Fitting a nanobody to a glutaredoxin domain

How does a binder hold a surface that is partly greasy and partly charged? This site, on a glutaredoxin domain-containing protein from Actinomycetes, spans helix, strand and loop, and mixes aliphatic and aromatic side chains with an arginine and two aspartates. Covering the nonpolar groups can pay, but a charge stripped of its water needs a new partner.

The target sequence: MVAPRMRTVPVAIYGHRWCGITQLIRRALDRAGIGYDYVDLDEHPSVYSRLEALTSGRLRTPVVHIDGEWLMEPSLRQVQAVLARHGVRL

The starting nanobody (VHH), 124 residues long: DVQLVESGGGLVHPGGSLRLSCAASGRTSSIVTMGWFRQAPGKDREFVAAIDLLTDKTYYADSVQGRFTISRDNDKNSVYLQMNSLKPEDTAVYYCAAARGPHLRRHIRAVDYWGRGTQVTVSS

Here is the predicted structure of the unmutated complex.
Amino acid sequence: MVAPRMRTVPVAIYGHRWCGITQLIRRALDRAGIGYDYVDLDEHPSVYSRLEALTSGRLRTPVVHIDGEWLMEPSLRQVQAVLARHGVRL
Amino acid sequence: DVQLVESGGGLVHPGGSLRLSCAASGRTSSIVTMGWFRQAPGKDREFVAAIDLLTDKTYYADSVQGRFTISRDNDKNSVYLQMNSLKPEDTAVYYCAAARGPHLRRHIRAVDYWGRGTQVTVSS
Repeated sequence: MVAPRMRTVPVAIYGHRWCGITQLIRRALDRAGIGYDYVDLDEHPSVYSRLEALTSGRLRTPVVHIDGEWLMEPSLRQVQAVLARHGVRL
Repeated sequence: DVQLVESGGGLVHPGGSLRLSCAASGRTSSIVTMGWFRQAPGKDREFVAAIDLLTDKTYYADSVQGRFTISRDNDKNSVYLQMNSLKPEDTAVYYCAAARGPHLRRHIRAVDYWGRGTQVTVSS
């Protein structure tokens, strides 16, 4: 068995502080020692507006970006699966 | 698709200033980060500066922090790099870069579109 290779992967999360799924994902990343950028959409309405435009009004939060992949309203399992494809375990 | 065109390069004495411009055209709606990389003769292309078009947050390489300023103009799909206090070590081809994700500064592989480059030469 080949030992998994640890690597840093860039993660960004765009969400609301009141959103349970957003905070669940953040907590999981924090416990795993994985760095991420977090944007609170209530504190940054211009970011919210730009994401609405990018998604043609179909924005579903949270939005998570992982090393080239955009995820809209992902479950923690979906986040884990994408991270695993990039060599990172939660 | 997306085309990036740089301008503003040239020859300048040490301590001088230049302002680079990069105009993006084509299918630009998916671009969320723009920035600048540079390549000196015999060296790898390295990150210089980036601006996140969603958040307006700016990022700089340590070697240019405090001397270079990146800015943008929404109306023209353009980014600018104001370069002050130029040093001979800043001599390089400067490339405009754009990405469809927010982490252009983290990995050169995150760049989706490159410009052709503009030469900056800092010499006595």

All structures and effects on binding here are computed judgments of a modelled interface, not measurements. Numbering runs sequentially along each chain rather than by an antibody scheme. Every edit is in the binder, and each variant is made from and compared with the working design, the best so far.

1. How does Leu53→Ser stack up against the starting design on predicted binding? Result: Far behind it. Leu53, in CDR2, hydrogen bonds to the target's Arg50 through its backbone, and with serine no reliable complex emerges. Serine has the same backbone groups, so leucine's side chain may be what holds the loop in position.

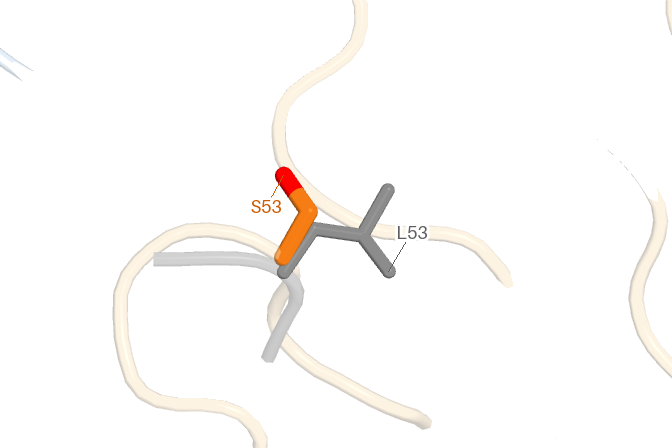
Leu53→Ser, with no target residue near enough to draw; in the close-ups, old side chains are gray, new ones orange and target residues blue. Only one of the repeated predictions is pictured each time, with dashes for its possible hydrogen bonds; the discussion ignores those that don't recur across predictions.

2. Would you say Thr55→Ile pushes predicted affinity up or down? Result: Sharply down. Thr55, in CDR2, rests against the target's Val47, whereas the isoleucine variant cannot be placed with confidence. A greasier neighbor might seem to suit valine, but threonine's smaller size or its hydroxyl may matter more.

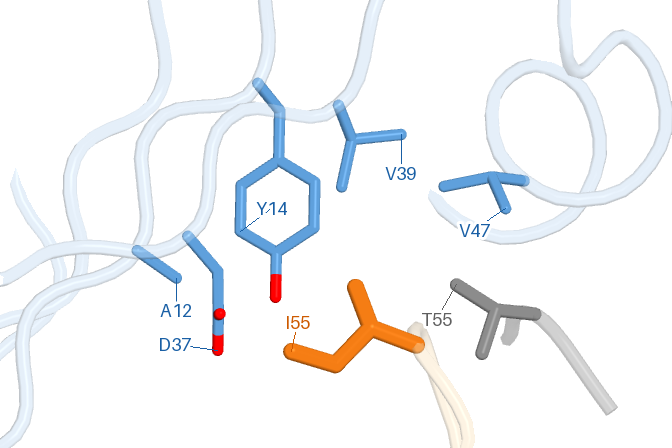
Thr55→Ile, with target residues including Tyr14, Val39 and Val47.

3. Do Leu54→Glu and Arg106→Thr leave modelled binding better or worse? Result: Much worse. The binder's Leu54, in CDR2, nestles against the target's Tyr14 and Leu51, its backbone bonding to Arg50, while Arg106 in CDR3 only grazes the target's Pro10. The variant has no dependable binding position. Burying a carboxylate in a nonpolar patch is plausibly costly, though either edit could be responsible.

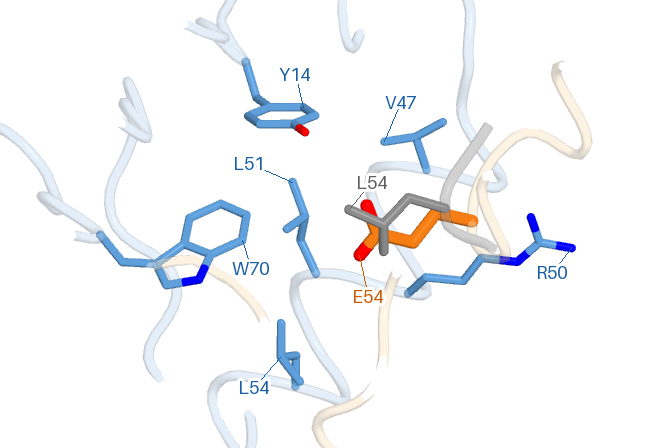
Leu54→Glu, laid onto the earlier design's pose, with the target's Tyr14, Arg50 and Leu51.

4. Is predicted binding lower or higher after Leu53→Glu and His103→Val? Result: Far lower. His103, in CDR3, lies against the target's Pro10, Val11 and Ala12 and hydrogen bonds to its Asp37. Valine's side chain cannot make that bond, and the leucine whose backbone meets the target's Arg50 is replaced too. No convincing complex forms, and the two effects cannot be separated.

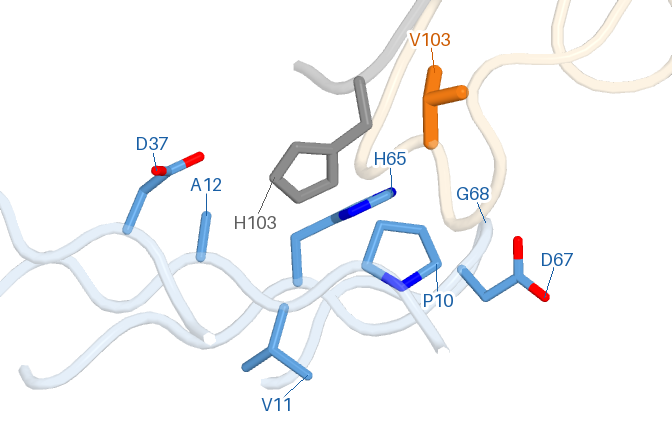
His103→Val, laid onto the earlier design's pose, with the target's Pro10, Val11, Ala12 and Asp37.

5. Where does Ser30→Gly stand against the working design on predicted binding? Result: Ahead of it, and Gly30 is carried forward. This CDR1 position merely brushes the target's Leu54 both before and after, so the contacts do not explain the gain. Glycine may allow the loop a more comfortable backbone shape.

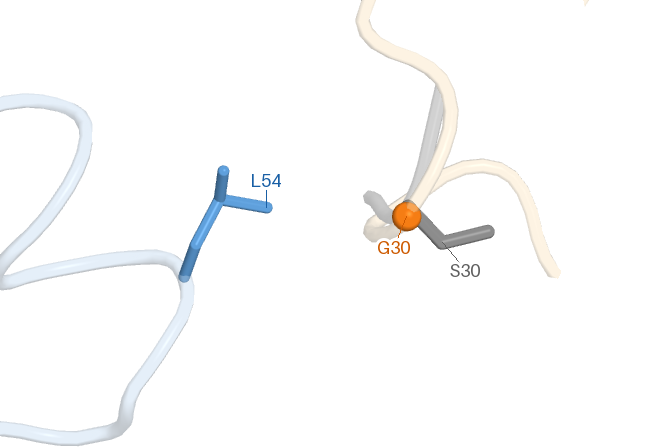
Ser30→Gly beside the target's Leu54.

6. Do you think Leu54→Ile and Asp56→Gly move computed affinity up or down? Result: A long way down. In the working design, the binder's Leu54 fits against the target's Tyr14, Arg50 and Leu51, and its CDR2 neighbor Asp56 forms a salt bridge with Arg50. Shifting the side-chain branch and removing the charge together leave the docking uncertain, without showing what each costs.

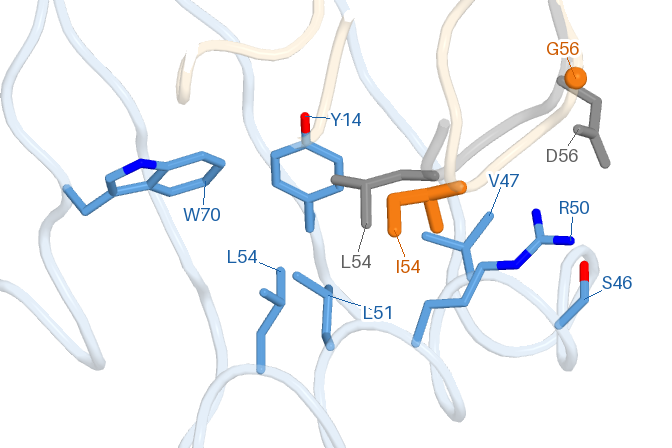
Leu54→Ile and Asp56→Gly, laid onto the earlier design's pose, with the target's Tyr14, Arg50 and Leu51.

7. Is the binder expected to hold the target better or worse with Leu53→Ile? Result: Much worse. The backbone bond to the target's Arg50 gives way to an unresolved binding position, as with serine. Isoleucine is just as greasy as leucine but branches closer to the backbone, which suggests that CDR2 needs leucine's particular shape.

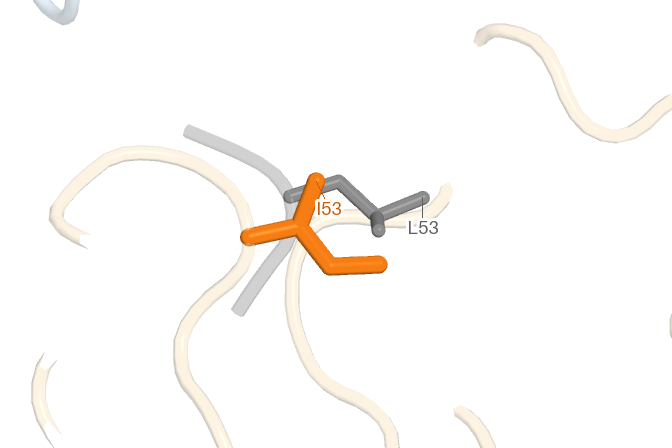
Leu53→Ile, with no target residue close enough to be shown.

8. Is modelled binding lower or higher after Gly30→Leu? Result: Far lower. Gly30 has only glancing contact with the target's Leu54, and pairing leucine with leucine might look attractive. Yet no trustworthy complex results, perhaps because this turn of CDR1 needs little bulk or extra flexibility.

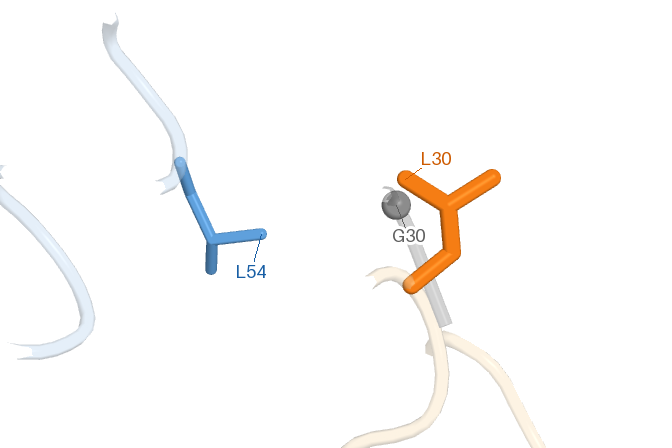
Gly30→Leu near the target's Leu54.

9. How does Asp56→Gly alone compare with the working design on predicted binding? Result: Far behind it. Glycine removes the carboxylate that pairs with the target's Arg50, and the binder no longer docks reliably. This edit is thus enough for a loss like that of variant 6, probably through the missing salt bridge, though a looser CDR2 could contribute.

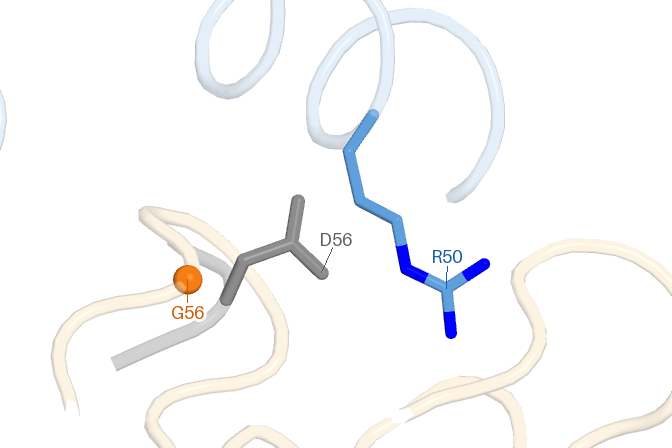
Asp56→Gly with the target's Arg50.

10. In your view, do Gly30→Asp and Arg105→Asp send predicted affinity up or down? Result: Steeply down. Position 30 still just skims the target's Leu54. In CDR3, Arg105's salt bridge to the target's Asp37 disappears, the new aspartate finds no lasting partner, and the binder's His107 comes off the target's Pro10. Charge repulsion is a reasonable suspect, but giving up Gly30 may also hurt.

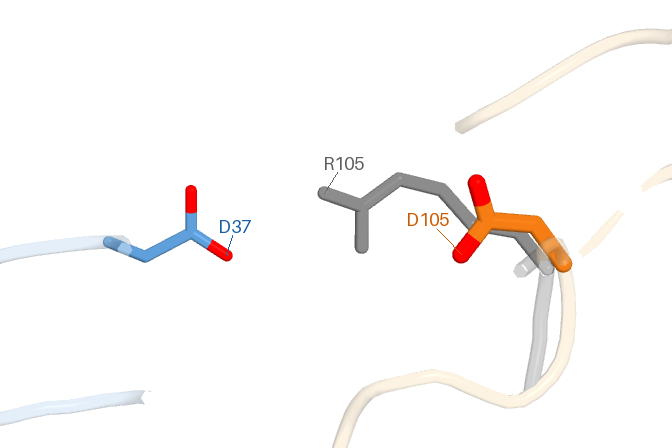
Arg105→Asp with the target's Asp37.

11. Does Arg106→Ala make computed binding better or worse? Result: Much worse. In this working design Arg106 also forms a salt bridge with the target's Asp37, while alanine keeps no stable contact with the target. Losing that pairing probably matters here, although alanine could also alter how CDR3 folds.

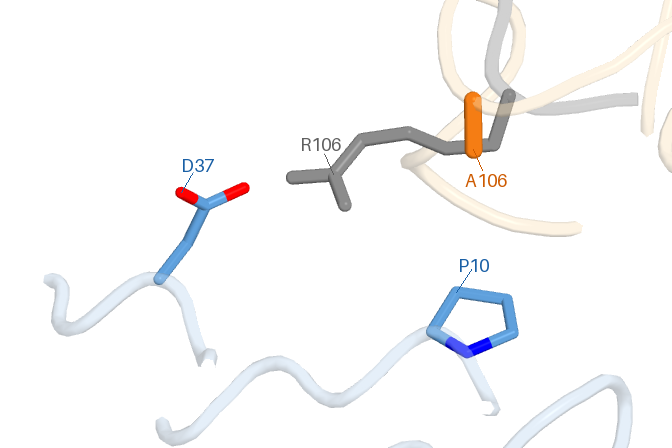
Arg106→Ala with the target's Pro10 and Asp37.

12. Is expected binding lower or higher after Thr55→Asn and Arg105→Leu? Result: Far lower. One edit replaces the threonine that sits on the target's Val47, and the other removes a charged partner of its Asp37. With both loops changed, the binder's placement is doubtful and neither edit can be singled out.

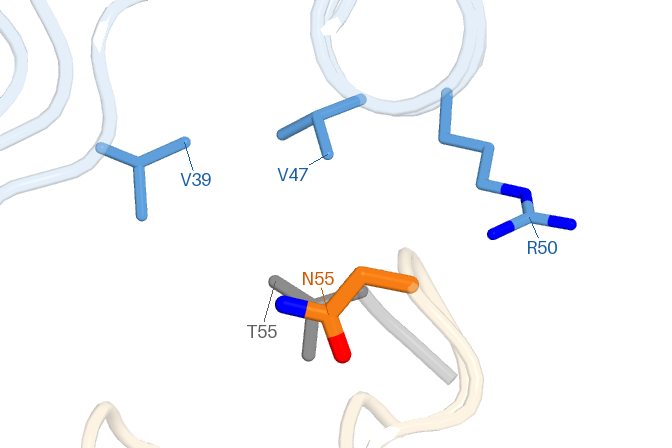
Thr55→Asn, laid onto the earlier design's pose, with the target's Val39, Val47 and Arg50.

13. How does Arg109→Trp measure up to the working design on predicted binding? Result: Far behind it. Arg109, in CDR3, makes a salt bridge with the target's Asp67. Tryptophan instead spreads over the target's Arg7, Pro10 and Asp67. Broader packing apparently does not repay covering a carboxylate while taking away its counter-charge.

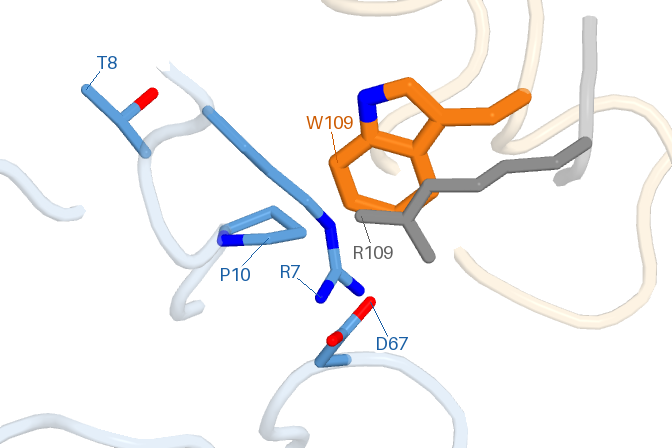
Arg109→Trp with the target's Arg7, Thr8, Pro10 and Asp67.

14. Which way would you expect Gly101→Arg to push modelled affinity, up or down? Result: Sharply down. Gly101, in CDR3, lightly touches the target's His65 and Trp70, and arginine presses against His65 and Gly68. Further along the loop, Arg106 gains packing on the target's Pro10, but His107 loses it and Arg105 parts from the target's Asp37. The added bulk seems to rearrange CDR3 at a net cost.

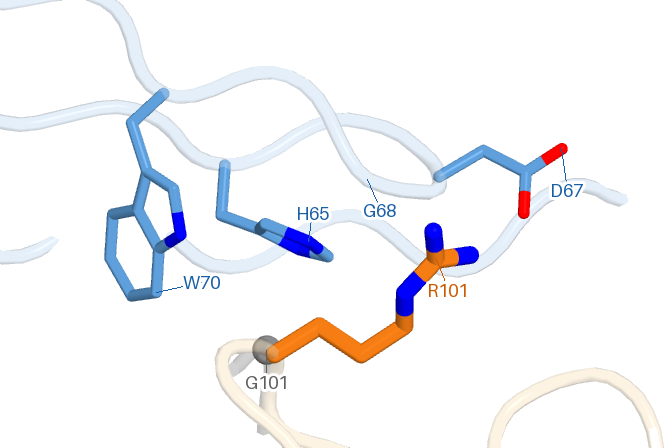
Gly101→Arg with the target's His65, Asp67, Gly68 and Trp70.

15. Does His107→Trp leave predicted binding better or worse? Result: Much worse. His107 lies on the target's Pro10, and with tryptophan no credible arrangement of the two proteins appears. Aromatic rings often sit well on proline, but the larger double ring may not fit here.

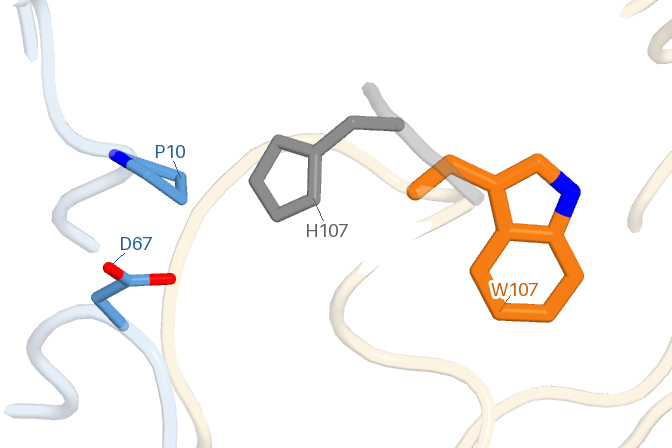
His107→Trp, laid onto the earlier design's pose, with the target's Pro10 and Asp67.

16. Is computed binding lower or higher after Ala110→Leu? Result: Higher, so Leu110 joins Gly30 in the working design. This CDR3 alanine has no consistent contact with the target, whereas leucine just reaches the target's Pro10 and Asp67. So light a touch explains little, but leucine may fill space at the rim or steady the loop.

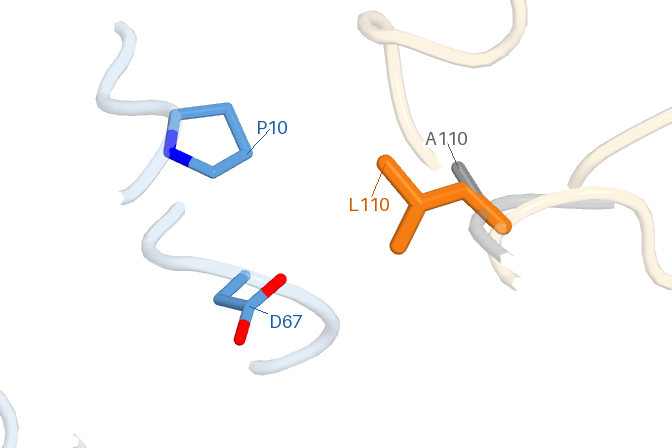
Ala110→Leu with the target's Pro10 and Asp67.

17. How do Ser29→His and Arg106→Asn stack up against the working design on predicted binding? Result: Ahead of it, and both are kept. In CDR1, Ser29 scarcely meets the target's Leu54, while histidine packs against it and hydrogen bonds to its backbone. Arg106 by now rests on the target's Pro10 instead of pairing with Asp37, which may make it easier to spare than in variant 11; asparagine makes no persistent contact. Histidine's new grip is a plausible source of the gain, but neither edit is tested alone.

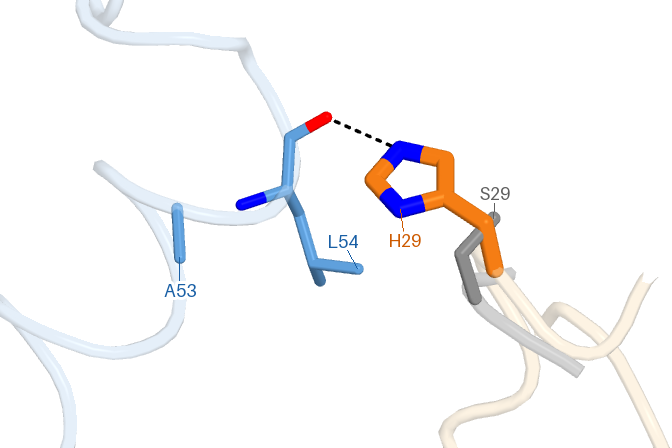
Ser29→His with the target's Ala53 and Leu54.

18. Would you say Pro102→Val and Arg109→Lys push predicted affinity up or down? Result: Far down. Pro102, in CDR3, sits against the target's His65 and Trp70, and Arg109 pairs with its Asp67. The variant finds no assured binding position. Valine lacks proline's rigid ring, and lysine keeps the charge with less reach and fewer hydrogen bonds, so either could be at fault.

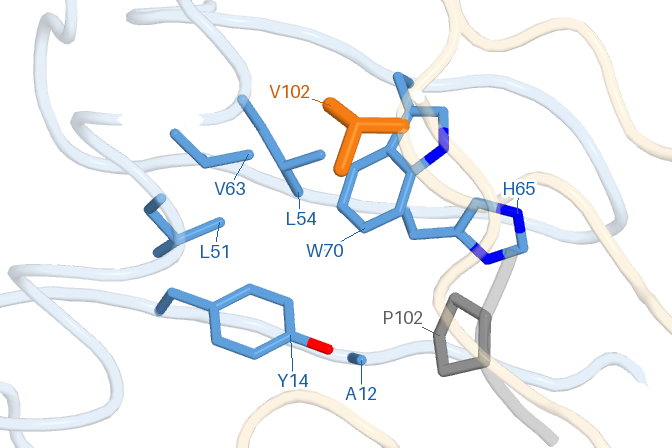
Pro102→Val, laid onto the earlier design's pose, with target residues including His65 and Trp70.

The best design overall is variant 17, carrying Ser29→His, Ser30→Gly, Arg106→Asn and Ala110→Leu. Its interface is modelled with confidence, and it is predicted to bind far better than the start.

Its sequence: DVQLVESGGGLVHPGGSLRLSCAASGRTHGIVTMGWFRQAPGKDREFVAAIDLLTDKTYYADSVQGRFTISRDNDKNSVYLQMNSLKPEDTAVYYCAAARGPHLRNHIRLVDYWGRGTQVTVSS

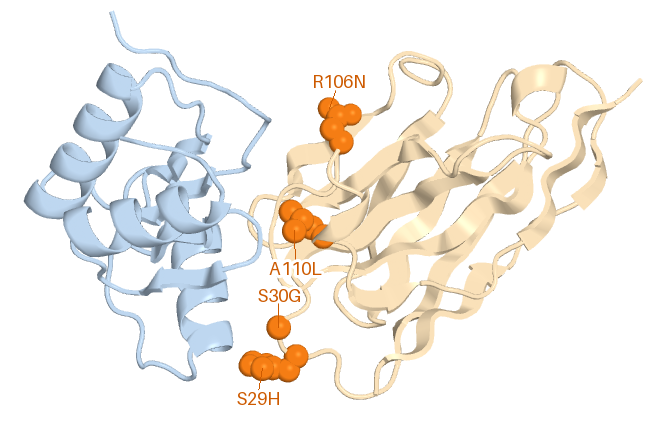
The whole final complex, with the target pale blue, the binder pale orange and the side chains that differ from the start as orange spheres.

What, then, does this target want? On its helical side, the predictions favor keeping CDR2 as it is: Leu53 apparently as a support, the binder's Leu54 against the target's Tyr14, Arg50 and Leu51, a compact Thr55 on Val47, and acidic Asp56 opposite Arg50. In CDR1 they favor glycine at 30 and, less certainly, histidine at 29 to meet the target's Leu54.

Across the strands and loops, the favored CDR3 has Arg100 bonding through its backbone to the target's Trp70, a small Gly101, and Pro102 on the target's His65 and Trp70. His103 covers the target's Pro10 to Ala12 and bonds to Asp37, His107 lies on its Thr8 and Pro10, and Arg109 answers its Asp67, with Leu110 alongside. The evidence for the binder's Leu54, Pro102 and His103 rests on their contacts and on paired edits, and Arg100 is never varied.

The predictions disfavor bulk at binder positions 30, 101 and 107, isoleucine at 53 or 55, and loss of the charge at 56 or 109. They favor modest changes at the rim, with the central packing and those two salt bridges left in place.